Engineer: The target is a eukaryotic peptidyl-prolyl cis-trans isomerase: MASSGARRGGEEEVRASHILIKHEGSRRRASWRDPEGRVIAATTRDAAAARLRALRADILEGRARFADVAAAHSDCSSAKRGGDLGRFGRGQMQKPFEEATFALKVGEISDIVYTDSGVHIILRTG

The starting antibody Fv, numbered sequentially along each chain, is: VH: QVQLVQSGAEVKKPGASVKVSCKGSGYSIAYDAIHWVRQAPGQRLEWIGEIYDEIGMTKYNQKFKGRVTLTVDISASTAYMELSSLRSEDTAVYYCARDKMLSRIYGLDIWGQGTLVTVSS VL: DVVMTQSPLSLPVTPGEPASISCRSSQSLLTSVGNILLNWYLQKPGQSPQLLIYGASNRFSGVPDRFSGSGSGTDFTLKISRVEAEDVGVYYCMQNLYLPHTFGQGTKVEIK

Computed backbone of the complex, before any changes:
């Protein structure tokens, strides 16, 4: 748990989990699920977003736990922790991800968030 | 074959800064998280922080809050650790280590050779 | 910080004998999805650490099968079924679930 820069007390931090689906436009088109990147390279951004919306719906409707969906489907290595990225402050994540996370209430799941890494949904846990 | 090659030993005075480099040789570090770990003489290994450039993530041991900065230059396949406001207790061997994100291996599978940083007046 | 406690801290062995090293974590290392984030490293004299075991029980590629890991939750064990001269060095357990990630004190294995 760390923040960037030299600041005294009061520095805002959050804790979040995420599910990342990569696509042909992702900055790095491979993952632990697809080490050669063959599926990722064949996936459009819109298809990745549509898949992630379906997974999000499953979670919101109580058909699956966020952590289990992350472990099975996320292209981020945080899948090994059920999607958990731990605590972070500003300046420690990609900006769209950071801004979306800080806007969430604890327990809330974001809409689709787009970054250079791919498409995300974010669960704020602290 | 696949290696992390670190910059050479440094001697510094208290209050100075040091920047240690860690170059991926024989592969690109683009998909790795790079961890930094130090070992003071006769002491256990101590985790400093990690950087996972793919998702823009940095994490630091709070013990080093405000004194450590981790960066990556992907085009040079090189990670950097800068530690400022050095103290004598920062004398240690500093290692970089790879957390390979393209697999389910949950450990630091490749370590650099270590960089001795000596802080003395 | 999660405290990792190793026992013994010094382990003289005769080649061919088994060796056993324990590691206890002050917090469970089991994730919500069933993974255990406990690793074992060997630091041979004058060398950088090398990964032996990840996920408590998985041998890293190229590690001889005389090394095995076991354990759950908070109590973990590394076993060497028949110690060889090349196995000398300091063994560390490490947890990689909580920040900061932390190591045990080390167990020095040496030939007596």

Analyst: Every structure and outcome here is a computed prediction, and no affinity has been measured.

Engineer: What happens with tryptophan in place of heavy Lys59 and glutamine in place of light Ser32?

Analyst: Predicted binding is weaker. Lys59 hydrogen-bonds to the backbone of target Leu85 and Arg87, in a strand. Tryptophan keeps only the Leu85 bond and rests against target Met93. Light Gln32 retains the backbone bond to target Arg65 and adds contact with Ala67. The lost bond may be the cost, though either mutation could contribute.

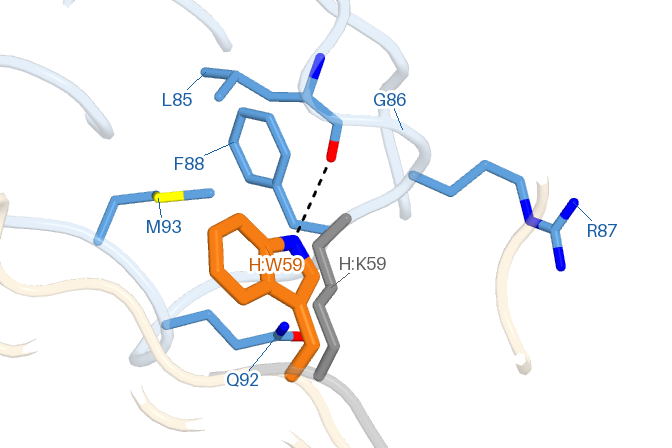
Tryptophan (orange) in place of heavy Lys59 (gray), with target Leu85, Arg87 and Met93 (blue). These views use one predicted model apiece and draw its polar contacts as dashes; the text counts only contacts that most of the models share.

Engineer: And phenylalanine in place of heavy Gly56, with glutamate in place of heavy Lys100?

Analyst: Predicted affinity is higher, so this variant becomes the parent for further mutations. Gly56 only grazes the target, whereas phenylalanine lies against its Arg27 and Gln94. Position 100 has no steady contact either way, but the charge reversal might suit this arginine-rich site. The pair alone cannot tell us which mutation matters.

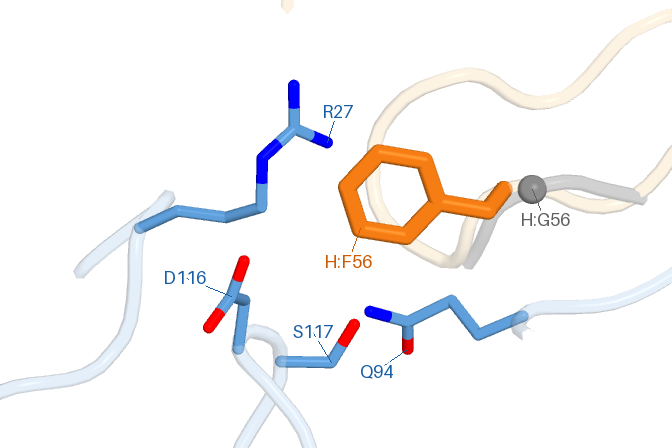
Phenylalanine in place of heavy Gly56, near target Arg27 and Gln94.

Engineer: How about arginine in place of both heavy Tyr31 and heavy Glu54?

Analyst: That is predicted to be severely damaging. In the parent, Tyr31 lies against target Arg28 and Ala30, while Glu54 forms a salt bridge with target Lys22. The variant cannot be placed reliably, so its contacts are unknown. Repulsion between the new arginines and this basic loop is plausible.

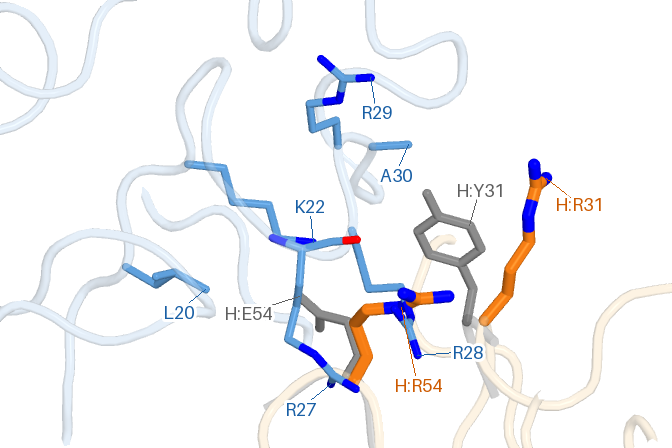
Arginine in place of heavy Tyr31 and Glu54, overlaid on the parent's pose near target Lys22, Arg28 and Ala30.

Engineer: What about glutamine in place of heavy Met57 and isoleucine in place of light Leu99?

Analyst: Predicted binding is reduced. Glutamine keeps methionine's contact with target Met93 and bonds to the Leu85 backbone. However, heavy Lys59 loses its bond to target Arg87 and sits near the like-charged Arg81, which may outweigh that gain. Light position 99 also loses its faint touch on target Arg87.

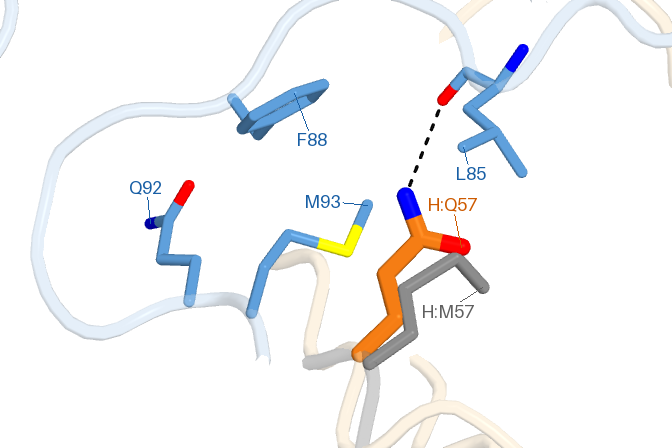
Glutamine in place of heavy Met57, near target Leu85 and Met93.

Engineer: Suppose we have asparagine in place of heavy Tyr31 and aspartate in place of heavy Tyr106?

Analyst: This is expected to be a weaker binder. Asn31 merely brushes target Arg28, giving up the ring's packing there and on Ala30. Asp106 stays against target Lys80 and gains a salt bridge with Arg81, while light Thr31 loses contact with that arginine. The new charge pair apparently cannot make up for the missing rings.

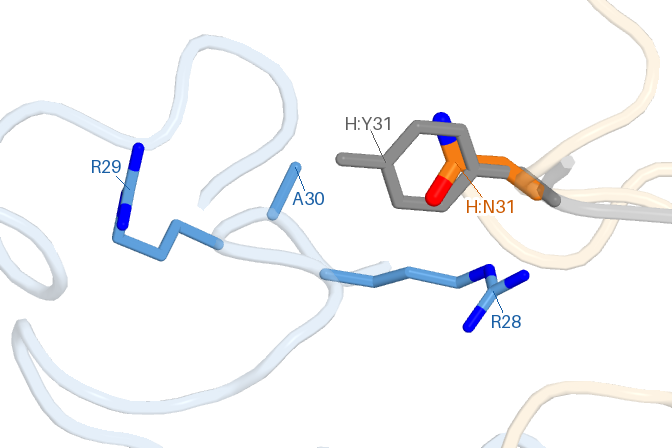
Asparagine in place of heavy Tyr31, near target Arg28, Arg29 and Ala30.

Engineer: What does glycine in place of heavy Phe56 do on its own?

Analyst: Predicted binding is essentially unchanged, and the parent keeps phenylalanine. Packing against target Arg27 and Gln94 dwindles to glancing contact at no evident cost. That points to heavy Glu100 as the source of the earlier gain, perhaps through longer-range electrostatics.

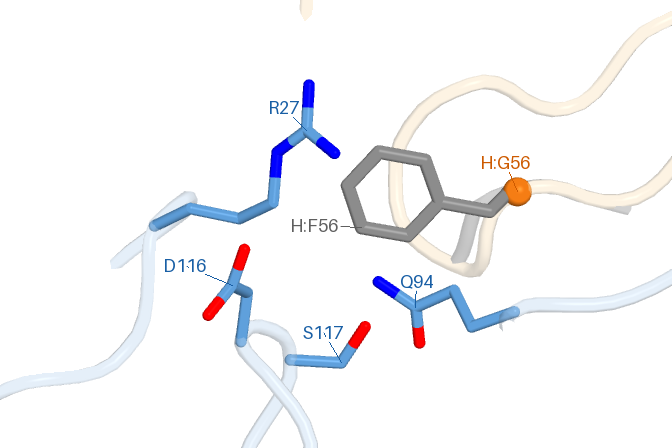
Glycine in place of heavy Phe56, near target Arg27, Gln94, Asp116 and Ser117.

Engineer: And glutamine in place of heavy Tyr52, with isoleucine in place of heavy Thr58?

Analyst: Predicted binding is improved, and both mutations join the parent. Tyr52 skims target Cys76 and Ser77, and glutamine skims only Ser77. Position 58 keeps its bonds to target Gln92, which use the binder's backbone and so need no threonine hydroxyl. These contacts do not explain the gain.

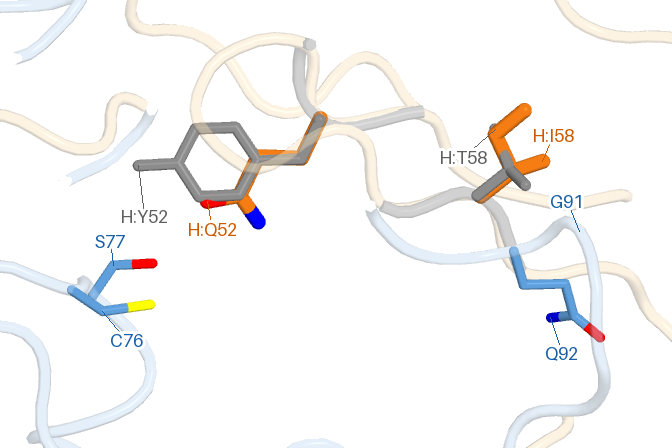
Glutamine in place of heavy Tyr52 and isoleucine in place of heavy Thr58, near target Ser77 and Gln92.

Engineer: How does arginine in place of heavy Asp99 fare alongside phenylalanine in place of heavy Tyr106?

Analyst: The pair is predicted to be tolerated, without displacing the parent. Asp99's salt bridge with target Lys80 gives way to a hydrogen bond with Ser77 and a like-charge approach to Arg81. Phe106 keeps tyrosine's packing against target Lys80 and extends it to Arg81. Either that compensates, or the bridge contributes little.

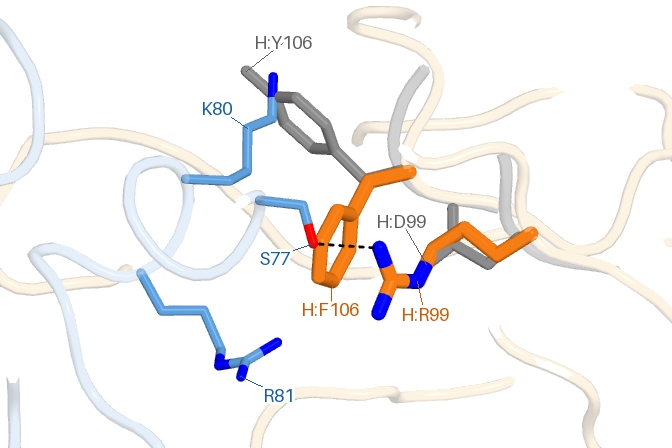
Arginine in place of heavy Asp99 and phenylalanine in place of heavy Tyr106, near target Ser77, Lys80 and Arg81.

Engineer: What about methionine in place of heavy Ser103 and valine in place of heavy Ile105?

Analyst: Predicted affinity is much lower. Serine hardly reaches target Trp32, while methionine presses against Trp32, Ser77 and Lys80. Valine loses isoleucine's slight contact with target Lys80. Meanwhile, heavy Leu102 comes off target Ala30, heavy Arg104 comes off target Trp32, and heavy Tyr31 loses a bond to the target's Arg29 backbone. Despite new hydrogen bonds elsewhere, the pair seems to unsettle its neighbours.

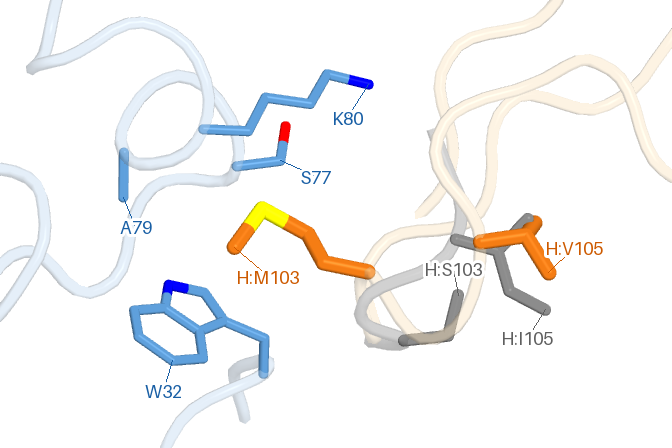
Methionine in place of heavy Ser103 and valine in place of heavy Ile105, near target Trp32, Ser77 and Lys80.

Engineer: And tryptophan in place of heavy Lys59 by itself?

Analyst: Predicted binding is far weaker. Tryptophan contacts target Leu85 and keeps that hydrogen bond, but again loses the one to Arg87. Heavy Ile58 also loses its backbone pairing with target Gln92, and light Thr31 its contact with target Arg81. A slender, flexible lysine probably reaches the strand's carbonyls in a way the bulky ring cannot.

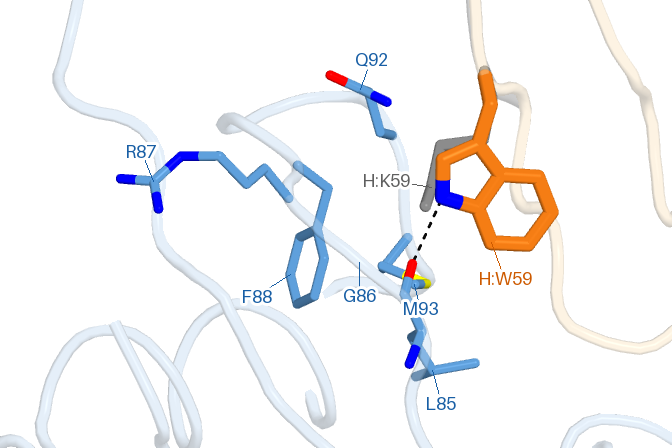
Tryptophan in place of heavy Lys59, near target Leu85, Arg87 and Gln92.

Engineer: What does glycine in place of heavy Phe56 do in the current parent?

Analyst: Predicted affinity is about the same, so the parent stands. Once more, the ring's packing against target Arg27 and Gln94 appears dispensable.

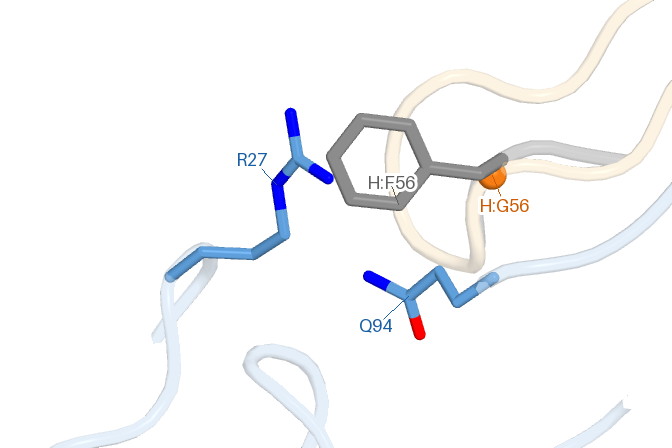
Glycine in place of heavy Phe56, beside target Arg27 and Gln94.

Engineer: How about phenylalanine in place of heavy Tyr31 and tyrosine in place of heavy Met101?

Analyst: The combination is predicted to be damaging. Phe31 still lies against target Arg28 and Ala30 but, lacking a hydroxyl, loses the bond to the Arg29 backbone. Tyr101 keeps methionine's contact with target Ser77, adds Ser31 and hydrogen-bonds to Lys22. Either the missing hydroxyl or the added bulk could be responsible.

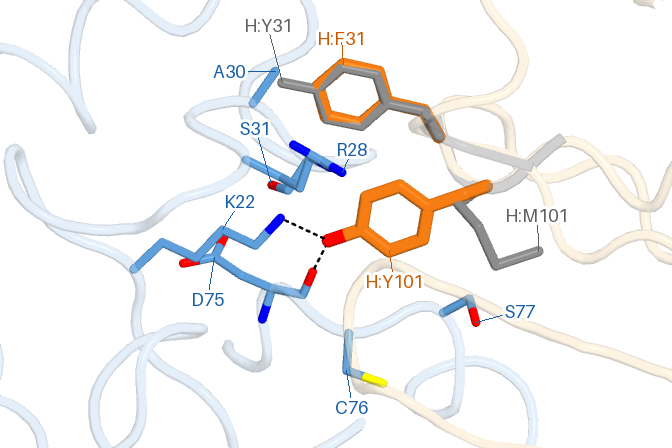
Phenylalanine in place of heavy Tyr31 and tyrosine in place of heavy Met101, near target Lys22, Arg28 and Ser77.

Engineer: And tyrosine in place of heavy Asp53?

Analyst: Predicted binding is sharply reduced. Aspartate forms salt bridges with target Arg27 and Arg28, plus a backbone bond to Arg27. Tyrosine merely leans on Arg27, and nearby contacts rearrange, with heavy Tyr31 losing its hold on target Arg29 and Ala30. This basic loop seems to favor a compact negative charge here.

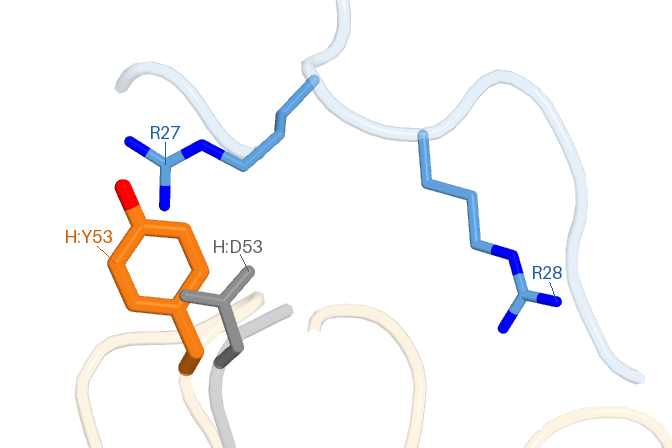
Tyrosine in place of heavy Asp53, near target Arg27 and Arg28.

Engineer: What happens with glutamate in place of light Val33?

Analyst: This variant is expected to be a much stronger binder, and it becomes the parent. Valine sits against target Ala67, Ala71 and Gly82, whereas glutamate forms a salt bridge with target Arg15, on a strand. The pose also shifts: heavy Tyr31 leaves target Arg28 and Arg29 for Ser31, Trp32 and Ser77. The gain may reflect both the charge pair and the new seating.

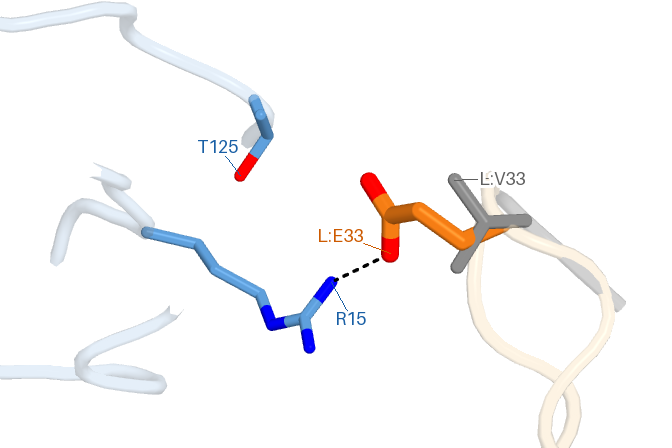
Glutamate in place of light Val33, with the previous binder overlaid on the new pose near target Arg15 and Thr125.

Engineer: What about histidine in place of heavy Glu54 and phenylalanine in place of heavy Met57?

Analyst: Predicted affinity is far lower. In the parent, Glu54 pairs with target Lys22 and hydrogen-bonds to Arg27 and Ser77, while Met57 nestles against target Leu85 and Met93. No dependable pose emerges for the variant. Losing the acid is a possible cause, shared with the earlier arginine variant, but neither isolates it.

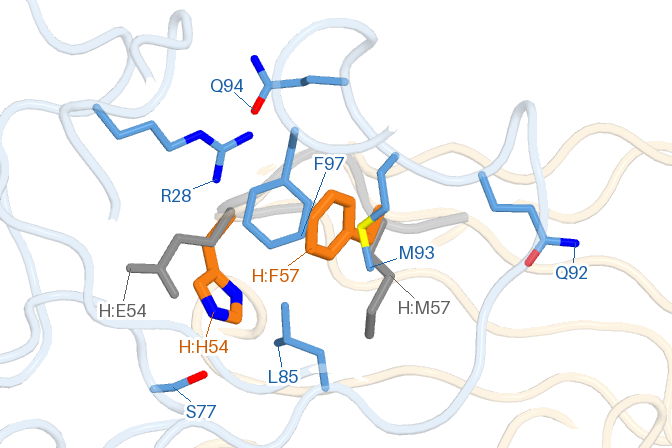
Histidine in place of heavy Glu54 and phenylalanine in place of heavy Met57, overlaid on the parent's pose near target Ser77, Leu85 and Met93.

Engineer: And threonine in place of heavy Ile58, with tryptophan in place of heavy Tyr106?

Analyst: Predicted binding is effectively unchanged, and neither mutation is kept. Threonine preserves the backbone pairing with target Gln92. Tryptophan, like tyrosine, lies against target Arg81 and hydrogen-bonds to Asp84. This hints that heavy Gln52 matters more than Ile58 in their joint gain, though the second mutation and shifted pose leave that uncertain.

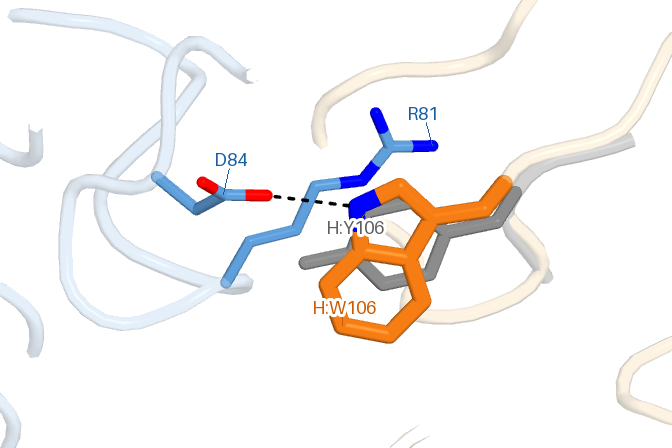
Tryptophan in place of heavy Tyr106, near target Arg81 and Asp84.

Engineer: Which variant comes out best overall?

Analyst: The one with Gln52, Phe56, Ile58 and Glu100 in the heavy chain and Glu33 in the light. Its interface is confidently modelled, and its predicted binding is far stronger than the starting design's: VH: QVQLVQSGAEVKKPGASVKVSCKGSGYSIAYDAIHWVRQAPGQRLEWIGEIQDEIFMIKYNQKFKGRVTLTVDISASTAYMELSSLRSEDTAVYYCARDEMLSRIYGLDIWGQGTLVTVSS VL: DVVMTQSPLSLPVTPGEPASISCRSSQSLLTSEGNILLNWYLQKPGQSPQLLIYGASNRFSGVPDRFSGSGSGTDFTLKISRVEAEDVGVYYCMQNLYLPHTFGQGTKVEIK

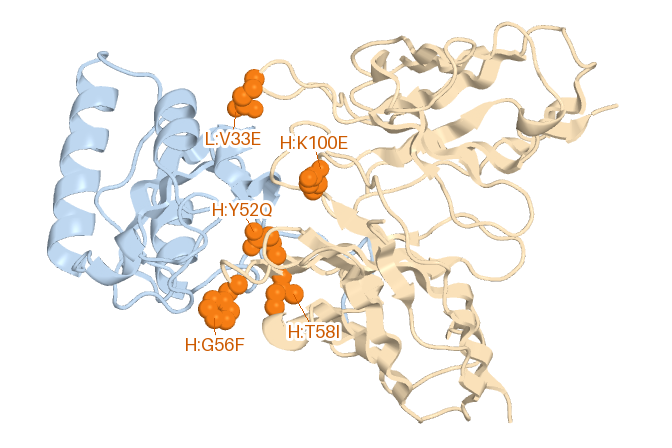
The final complex, with the target pale blue, the binder pale orange and side chains that differ from the start as orange spheres.

Engineer: So what does this target want from a binder?

Analyst: The predictions favor well-placed acids facing its basic residues: light Glu33 at target Arg15, heavy Asp53 at target Arg27 and Arg28, and, less certainly, heavy Glu54 at target Lys22. Glutamate also appears preferable to lysine at heavy position 100. They favor heavy Lys59 bonding to the target's strand at Leu85 and Arg87, with the neighbouring binder backbone paired to target Gln92.

Paired mutations suggest keeping tyrosine at heavy 31, flexible methionine at heavy 57 against target Met93, and an aromatic ring at heavy 106 beside target Arg81. Heavy 56 can do without its ring, and heavy 58 appears to accept threonine or isoleucine.

The predictions argue against bulky aromatics at heavy 53 or 59, against pairs that remove the acid at heavy 54, and against methionine at heavy 103 combined with valine at 105. Added contacts alone do not ensure higher predicted affinity, especially when they displace existing ones.